# How an antibody Fv meets a DUF5997 family protein

The starting design is an antibody Fv that sits across a mostly helical face of a DUF5997 family protein from Allokutzneria. Every structure and binding outcome here is predicted by computation, not measured.

Target sequence: MKSPKSQTMKPSTAAKKLEVYLEATPAEFQEGVVSREELNALQADPPQWLRDLRRDGPFPRQVLALKLGVSISGLARGGITEALTSDQVEEIKAANPDWLRRERSVQVETLKEAARLKQRKAAQDH

Starting Fv: VH: EVQLVQSGAEVKKPGESLRISCKGSGYTFKSHHIEWVRQMPGKGLEWMGDINPGNSATTYSPSFQGHVTISADKSISTAYLQWSSLKASDTAMYYCARPNQDMGVSFAYWGQGTLVTVSS VL: DIVMTQTPLSLPVTPGEPASISCKSSQSLLLSAISKNLLTWYLQKPGQSPQLLIYWASNRVSGVPDRFSGSGSGTDFTLKISRVEAEDVGVYYCQNMFTSDQTFGQGTKLEIK

Predicted structure:
Amino acid sequence: MKSPKSQTMKPSTAAKKLEVYLEATPAEFQEGVVSREELNALQADPPQWLRDLRRDGPFPRQVLALKLGVSISGLARGGITEALTSDQVEEIKAANPDWLRRERSVQVETLKEAARLKQRKAAQDH
Amino acid sequence: EVQLVQSGAEVKKPGESLRISCKGSGYTFKSHHIEWVRQMPGKGLEWMGDINPGNSATTYSPSFQGHVTISADKSISTAYLQWSSLKASDTAMYYCARPNQDMGVSFAYWGQGTLVTVSS
Amino acid sequence: DIVMTQTPLSLPVTPGEPASISCKSSQSLLLSAISKNLLTWYLQKPGQSPQLLIYWASNRVSGVPDRFSGSGSGTDFTLKISRVEAEDVGVYYCQNMFTSDQTFGQGTKLEIK
């Protein structure tokens, strides 16, 4: 039986799965397709560039949203339109601007509502 | 369309209690803060505080902390500003406002104002 | 508390001439990490509720005429009207949007000479 190594993905998909900002990855990573085997190897034994990106950023939007405790759309409402480094994220958290407080409050309520609907749907399917 | 409609003008005496209201429509009320702003006769705008109607969390200006109570009833899409004991210095126009998060949390929508007059 | 100081408090202007209003904050309103100044401008026309003009110091709200412009950074901000029209009369306010205590300036009353 043939190996699953014929399964490939775009660099953008691989970067998303690695939770890194594609534009900050090495040119070699950006230049082709990524096999499942290559992705698994990167996860199992991260090279220095991957360790640096995960630690220091710049971070992709989904990681920024999680780090700030807001939704992805909440980043845009707060004026965050570009990838940010760890130092910039910590600066925003330390400054604690009022919009961040408001977006965190809304996100908490959104997550509570999603959990409630999930519980109600599970009960209906029973 | 977003609208904020406030309760009518009030004439009160010092020491009386009062609750004024702000009813929101045209949007999901519990998903947006309501702000309260005072304007004393001939004076500027003063931010008093806000409320998240979804969880009833409030933030007060230090100048108004302990002097007023902000509350909301999300089941009827209404926010309240309340005094337990009015003073003559509470004579002012009171506005409610709603921020627009897409515009830097700026107060994009304003009620028509409620004039409160407190005199002996 | 952030103190917001507006100058002048009264501004008589001849129609068609420019106007300039200063707003100074007691501490920086610049969120450096994203290069945004968290400062808002309002106009309260006679007998009306305030209306939003500019957010993030320089962003005009849709429908606000382009003769209005905001500028400045950190602690010093300016609202300019390139050619004052009769409909521009009223009181202009700046507001701190950085801290939870969202303090207004004292207001600048713009009047036609």
């Amino acid at each position: 039986m043939k190996s699953p190594k014929s399964q490939t993905m775009k660099p953008s998909t691989a970067a998303k799965k690695l939770e890194v900002y594609l534009e900050a990855t090495p040119a070699e990573f950006q230049e082709g397709v990524v096999s499942r085997e290559e992705l698994n190897a990167l996860q199992a034994d991260p090279p220095q560039w991957l360790r640096d990106l995960r630690r220091d950023g710049p971070f992709p939007r989904q990681v920024l949203a999680l780090k700030l405790g807001v939704s992805i759309s909440g980043l845009a409402r707060g004026g965050i339109t570009e990838a940010l480094t760890s130092d910039q994220v910590e600066e925003i958290k330390a400054a604690n601007p009022d919009w961040l407080r408001r977006e965190r409050s809304v996100q908490v309520e959104t997550l509570k509502e999603a959990a409630r609907l999930k519980q109600r749907k599970a009960a209906q399917d029973h | 369309e977003v609208q904020l409609v406030q309760s009518g003008a009030e004439v009160k005496k010092p020491g009386e209690s009062l609750r004024i209201s702000c009813k929101g429509s045209g949007y999901t009320f519990k998903s947006h803060h309501i702000e309260w702003v005072r304007q004393m006769p001939g004076k500027g705008l003063e931010w008093m505080g806000d409320i998240n109607p979804g969880n009833s969390a409030t933030t007060y200006s230090p100048s108004f902390q302990g002097h007023v109570t902000i509350s909301a009833d999300k089941s009827i899409s209404t926010a309240y500003l309340q005094w337990s004991s009015l003073k003559a210095s509470d004579t002012a126009m009171y506005y409610c406002a709603r921020p627009n998060q897409d515009m830097g949390v700026s107060f994009a929508y304003w009620g028509q104002g409620t004039l409160v007059t407190v005199s002996s | 508390d952030i103190v917001m100081t507006q100058t002048p408090l009264s501004l008589p202007v001849t129609p068609g001439e420019p106007a300039s209003i200063s707003c100074k904050s007691s501490q920086s309103l610049l969120l450096s990490a994203i290069s945004k100044n968290l400062l808002t401008w309002y106009l309260q026309k006679p007998g009306q509720s305030p209306q939003l003009l500019i957010y993030w110091a320089s962003n005009r709200v849709s429908g606000v005429p382009d003769r209005f412009s905001g500028s400045g950074s950190g602690t010093d901000f300016t609202l300019k009207i390139s050619r004052v029209e009769a409909e521009d009369v009223g009181v202009y306010y700046c507001q701190n949007m950085f801290t939870s205590d969202q303090t207004f300036g004292q207001g600048t009353k713009l009047e036609i000479k």

Numbering is sequential along each chain, not an antibody scheme. Heavy-chain Glu35 forms a salt bridge with target Arg102, and heavy-chain Asp50 pairs with both Arg101 and Arg102. Heavy-chain Val105 and light-chain Leu31 rest against target Trp99, while CDR-L1 extends toward Gly79 and Ile92. Each trial modifies the best design so far, called the template.

## The surroundings of target Arg102

Trial 1 mutates heavy-chain His33 to Phe, and the design is predicted to bind better. The histidine lies against target Arg102; phenylalanine keeps that contact and adds Ser105. A larger, less polar ring probably covers this stretch of helix more fully. This becomes the template.

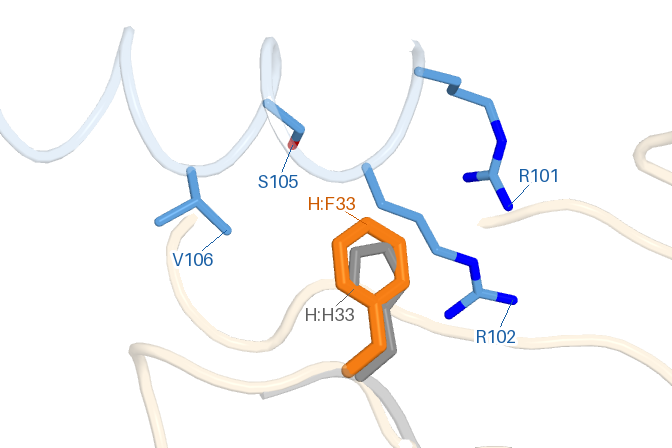
Heavy-chain His33 (gray) to Phe (orange), with target Arg101, Arg102, Ser105 and Val106 in blue. Dashes in these pictures mark polar contacts in a single prediction; a bond that most other predictions lack is treated as absent in the text.

Trial 2 combines heavy-chain Asp50 to Ile and Asp102 to Asn with light-chain Ser32 to Lys and Ile34 to Ala. Predicted affinity is far lower, with no reliable binding pose. In the template, heavy-chain Asp50 pairs with the arginines and Asp102 touches target Arg77, while light-chain Ser32 grazes Glu91 and Ile34 covers Gly79, Ile80 and Leu84. Placing a hydrocarbon beside the arginines or shrinking light-chain Ile34 could each be costly.

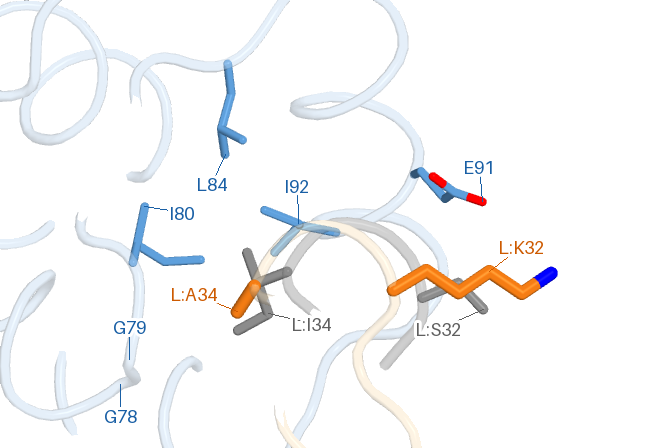
Light-chain Ile34 to Ala and Ser32 to Lys, with target Gly79, Ile80, Leu84 and Glu91.

Trial 3, heavy-chain Gln101 to Tyr and Val105 to Ile, is predicted to bind far worse. The glutamine leans on target Arg77 and the valine on Trp99 and Arg102, but the variant cannot be placed with confidence. Both replacements are larger, so crowding is plausible.

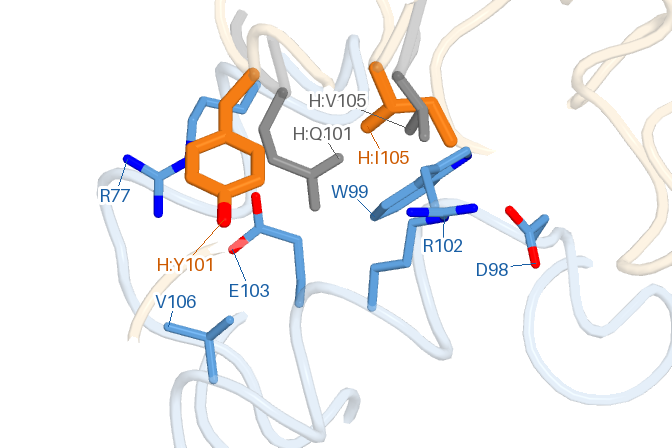
Heavy-chain Gln101 to Tyr and Val105 to Ile, overlaid on the template's pose near target Arg77, Trp99 and Arg102.

## CDR-H1, CDR-H2 and the light-chain rim

Trial 4 changes heavy-chain Asn55 to Ser, and predicted affinity is about the same. Serine still touches target Glu109 but loses the asparagine's hydrogen bond, which apparently contributes little. The template stays.

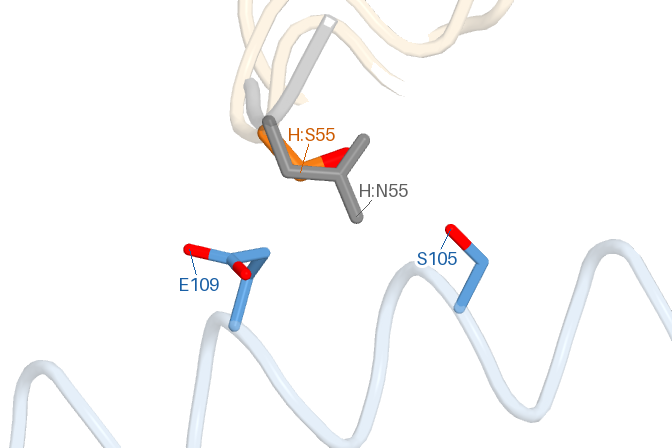
Heavy-chain Asn55 to Ser, beside target Ser105 and Glu109.

With heavy-chain Phe33 to Leu, trial 5 is predicted to bind far worse. The ring's packing on target Arg102 and Ser105 gives way to an uncertain pose. Since histidine also supports a pose, this site seems to need a flat aromatic ring, and hydrophobicity alone is not enough.

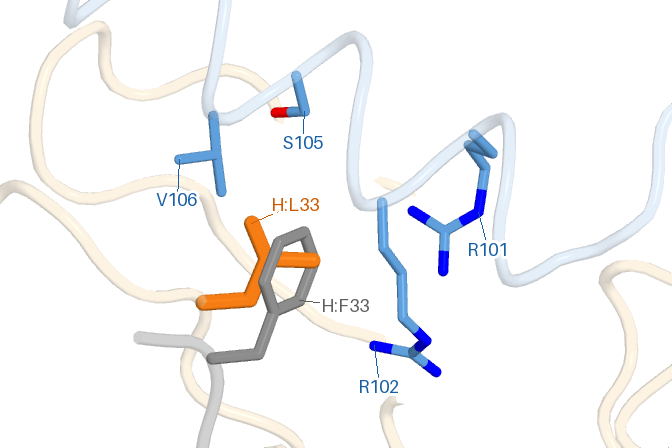
Heavy-chain Phe33 to Leu, with target Arg101, Arg102, Ser105 and Val106.

Trial 6, light-chain Ser35 to Asn, leaves predicted affinity essentially unchanged. Neither side chain contacts the target consistently, and the mutation is not kept.

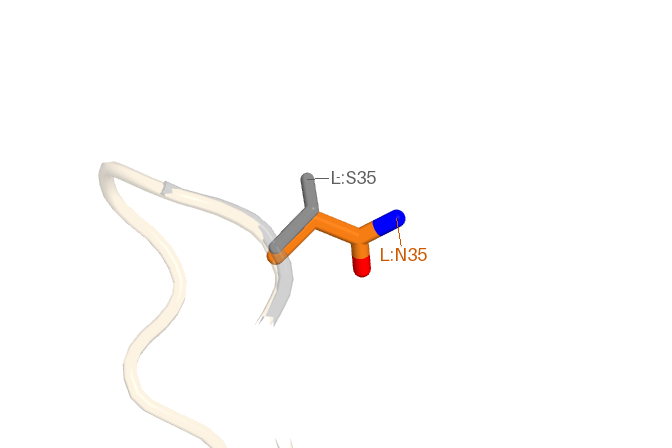
Light-chain Ser35 to Asn, with no target residue near enough to draw.

Trial 7 mutates heavy-chain Asn55 to Asp and Pro99 to Ser, plus light-chain Lys36 to His and Ser100 to Asp. It is predicted to bind far worse and has no dependable pose. Heavy-chain Asn55 hydrogen-bonds to target Glu109 in the template, and the other residues only brush the target. The new aspartates could be repelled by target Glu109 and Asp98, and losing proline could loosen CDR-H3.

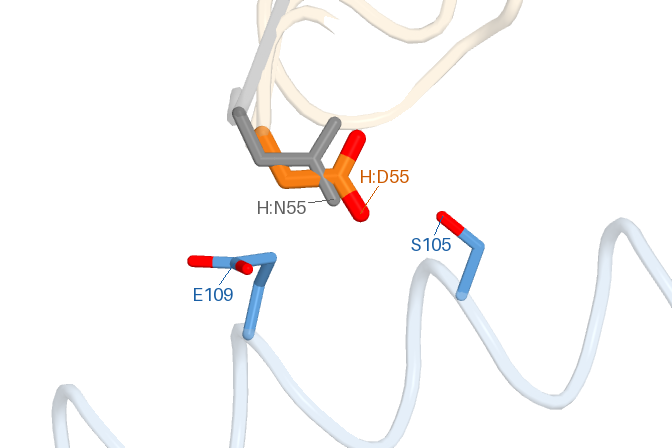
Heavy-chain Asn55 to Asp, superimposed on the template's pose by target Ser105 and Glu109.

Trial 8 takes heavy-chain Asn52 to Leu and Asn55 to Ser, with light-chain Ser100 to Thr and Asp101 to Asn. Predicted affinity is higher. The leucine trades a hydrogen bond to target Ser105 for packing on Ser105 and Val106. The threonine settles against target Arg101, and light-chain Gln102 gains packing on Asp98. Heavy-chain Ser55 behaves as in trial 4, and light-chain position 101 makes no steady contact either way. Broader nonpolar contact may explain the gain, though no single mutation can take credit. All four enter the template.

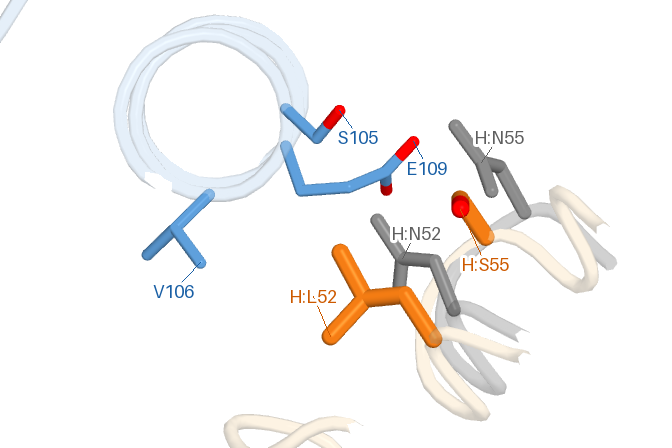
Heavy-chain Asn52 to Leu and Asn55 to Ser, along target Ser105, Val106 and Glu109.

## Target Trp99 and the loops around it

Trial 9 joins heavy-chain Leu52 to Glu, Gln101 to Tyr and Val105 to Ile with light-chain Leu31 to Tyr, and is predicted to bind far worse. No convincing pose emerges. The CDR-H3 pair from trial 3 could account for this alone. In addition, the glutamate brings charge beside target Val106, and a bulky ring replaces light-chain Leu31 against Ile92, Pro97 and Trp99.

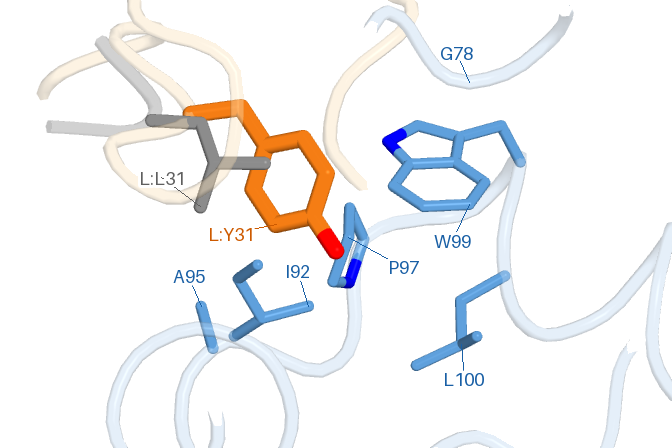
Light-chain Leu31 to Tyr, overlaid on the template's pose among target Ile92, Pro97 and Trp99.

In trial 10, heavy-chain Glu35 to Asp, Ser55 to Asn and Val105 to Ala accompany light-chain Ala33 to Ser. Predicted affinity holds about level. The shorter acid still pairs with target Arg102, the asparagine touches Glu109, and the alanine keeps Trp99 but loses Arg102. The serine adds hydrogen bonds to target Glu91 and the Gln88 backbone. Elsewhere, heavy-chain Pro99 gains target Arg102 while light-chain Leu31 loses Trp99, so gains and losses may cancel. The template stays.

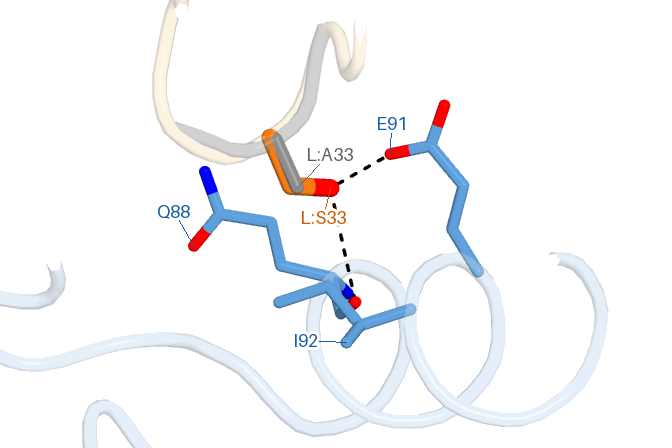
Light-chain Ala33 to Ser, with target Gln88, Glu91 and Ile92.

Light-chain Leu31 to Arg and Leu38 to Phe make up trial 11, where predicted affinity is far lower. Both leucines lie by target Pro97 and Trp99, the second only loosely, and the variant's placement is uncertain. As with tyrosine in trial 9, a bigger, more polar residue at light-chain position 31 may not suit this nonpolar patch, though neither is tested alone.

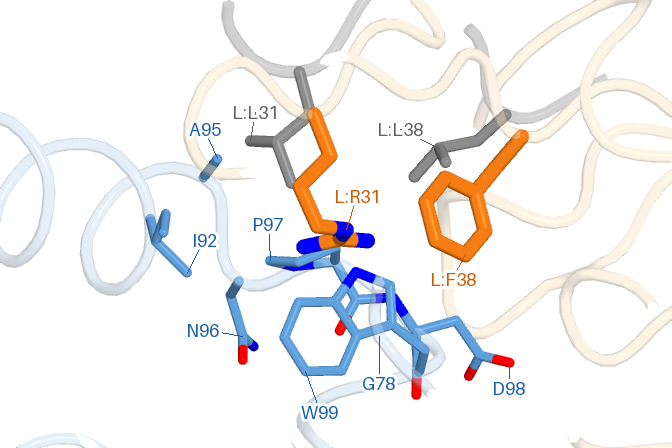
Light-chain Leu31 to Arg and Leu38 to Phe, laid over the template's pose near target Ile92, Pro97 and Trp99.

Trial 12 pairs heavy-chain Phe33 to Leu with light-chain Ser32 to Asn and is predicted to bind far worse. Again the pose is unreliable. The serine only skims target Glu91, so trial 5 points to the missing ring on Arg102 as the likely cause.

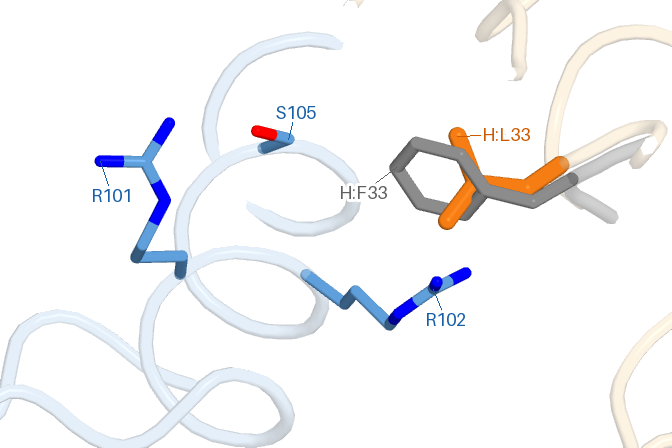
Heavy-chain Phe33 to Leu, next to target Arg101, Arg102 and Ser105.

Trial 13 changes heavy-chain Val105 to Leu and light-chain Phe98 to Trp, and predicted affinity is far lower. Here a pose survives. The new leucine keeps target Trp99 and Arg102 and reaches Arg77, while the new tryptophan keeps Ala95 and the backbone bond to Asp98 but loses Pro97. Light-chain Leu31 loses both target Pro97 and Trp99. Extra bulk may pry this patch apart, and a new salt bridge from heavy-chain Lys30 to target Glu113 does not compensate.

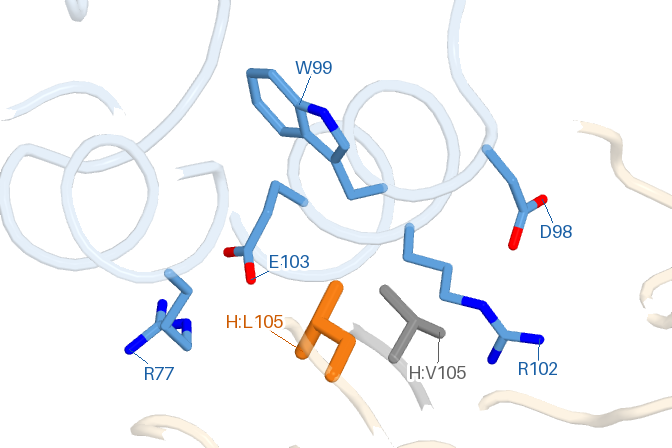
Heavy-chain Val105 to Leu, with target Arg77, Trp99 and Arg102.

## The flanks at target Gly79 and Glu109

Trial 14, heavy-chain Gly54 to Ala and light-chain Lys36 to Ile, is predicted to bind better. Glancing contacts become packing, with the alanine on target Glu109 and the isoleucine on Gly79. Light-chain Leu38 also gains target Trp99 and light-chain Trp56 gains Gly78, although light-chain Gln102 loses its packing on Asp98. Both mutations plausibly fill gaps with nonpolar surface, and they join the template together.

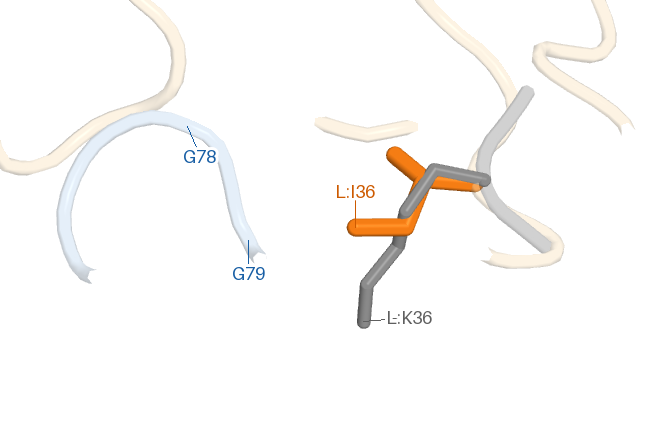
Light-chain Lys36 to Ile, beside target Gly78 and Gly79.

Trial 15 mutates heavy-chain Asp50 to Asn, Leu52 to Phe, Ser55 to Leu and Thr59 to His, with little change in predicted affinity. The asparagine gives up the salt bridges to target Arg101 and Arg102. The phenylalanine extends to target Glu109, the leucine shifts to Ser105 and Val108, and the histidine packs on Arg101 while retaining the hydrogen bond. These and new hydrogen bonds elsewhere may offset the lost charge pairing. The template stays.

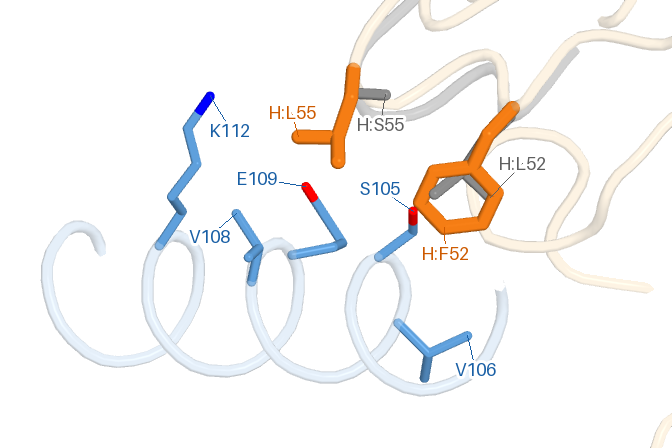
Heavy-chain Leu52 to Phe and Ser55 to Leu, along target Ser105, Val106, Val108 and Glu109.

## What the target wants from a binder

The best design comes from trial 14 and is predicted to bind far better than the start, with a confidently modelled interface. It carries heavy-chain Phe33, Leu52, Ala54 and Ser55, and light-chain Ile36, Thr100 and Asn101.

Best Fv: VH: EVQLVQSGAEVKKPGESLRISCKGSGYTFKSHFIEWVRQMPGKGLEWMGDILPASSATTYSPSFQGHVTISADKSISTAYLQWSSLKASDTAMYYCARPNQDMGVSFAYWGQGTLVTVSS VL: DIVMTQTPLSLPVTPGEPASISCKSSQSLLLSAISINLLTWYLQKPGQSPQLLIYWASNRVSGVPDRFSGSGSGTDFTLKISRVEAEDVGVYYCQNMFTTNQTFGQGTKLEIK

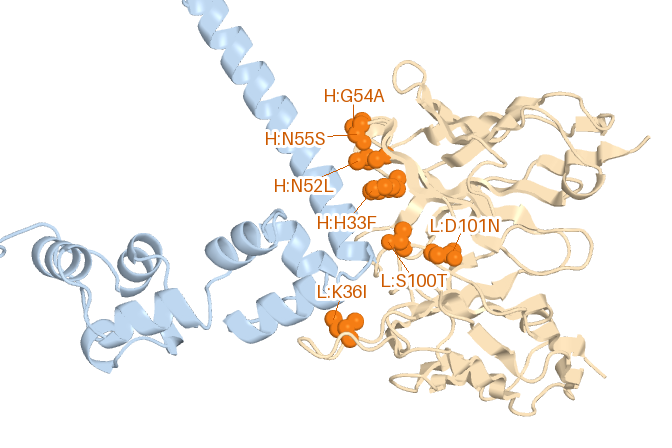
The whole complex, with the target pale blue, the Fv pale orange and side chains that differ from the start as orange spheres.

At target Arg102, the predictions favor an aromatic ring at heavy-chain position 33, the best-isolated lesson here. Every tolerated variant also keeps an acid at heavy-chain position 35 and a polar residue at 50, where the charge appears replaceable.

Around target Pro97 and Trp99, they favor retaining light-chain Leu31 and Phe98, with a compact side chain at heavy-chain position 105. On the flanks they favor nonpolar packing from heavy-chain positions 52 and 54 and light-chain positions 34 and 36, though that evidence comes from combined mutations. Heavy-chain position 55 accepts varied neutral residues.

Avoid leucine at heavy-chain position 33, and be wary of added bulk around target Trp99 or new acids near target Asp98 and Glu109.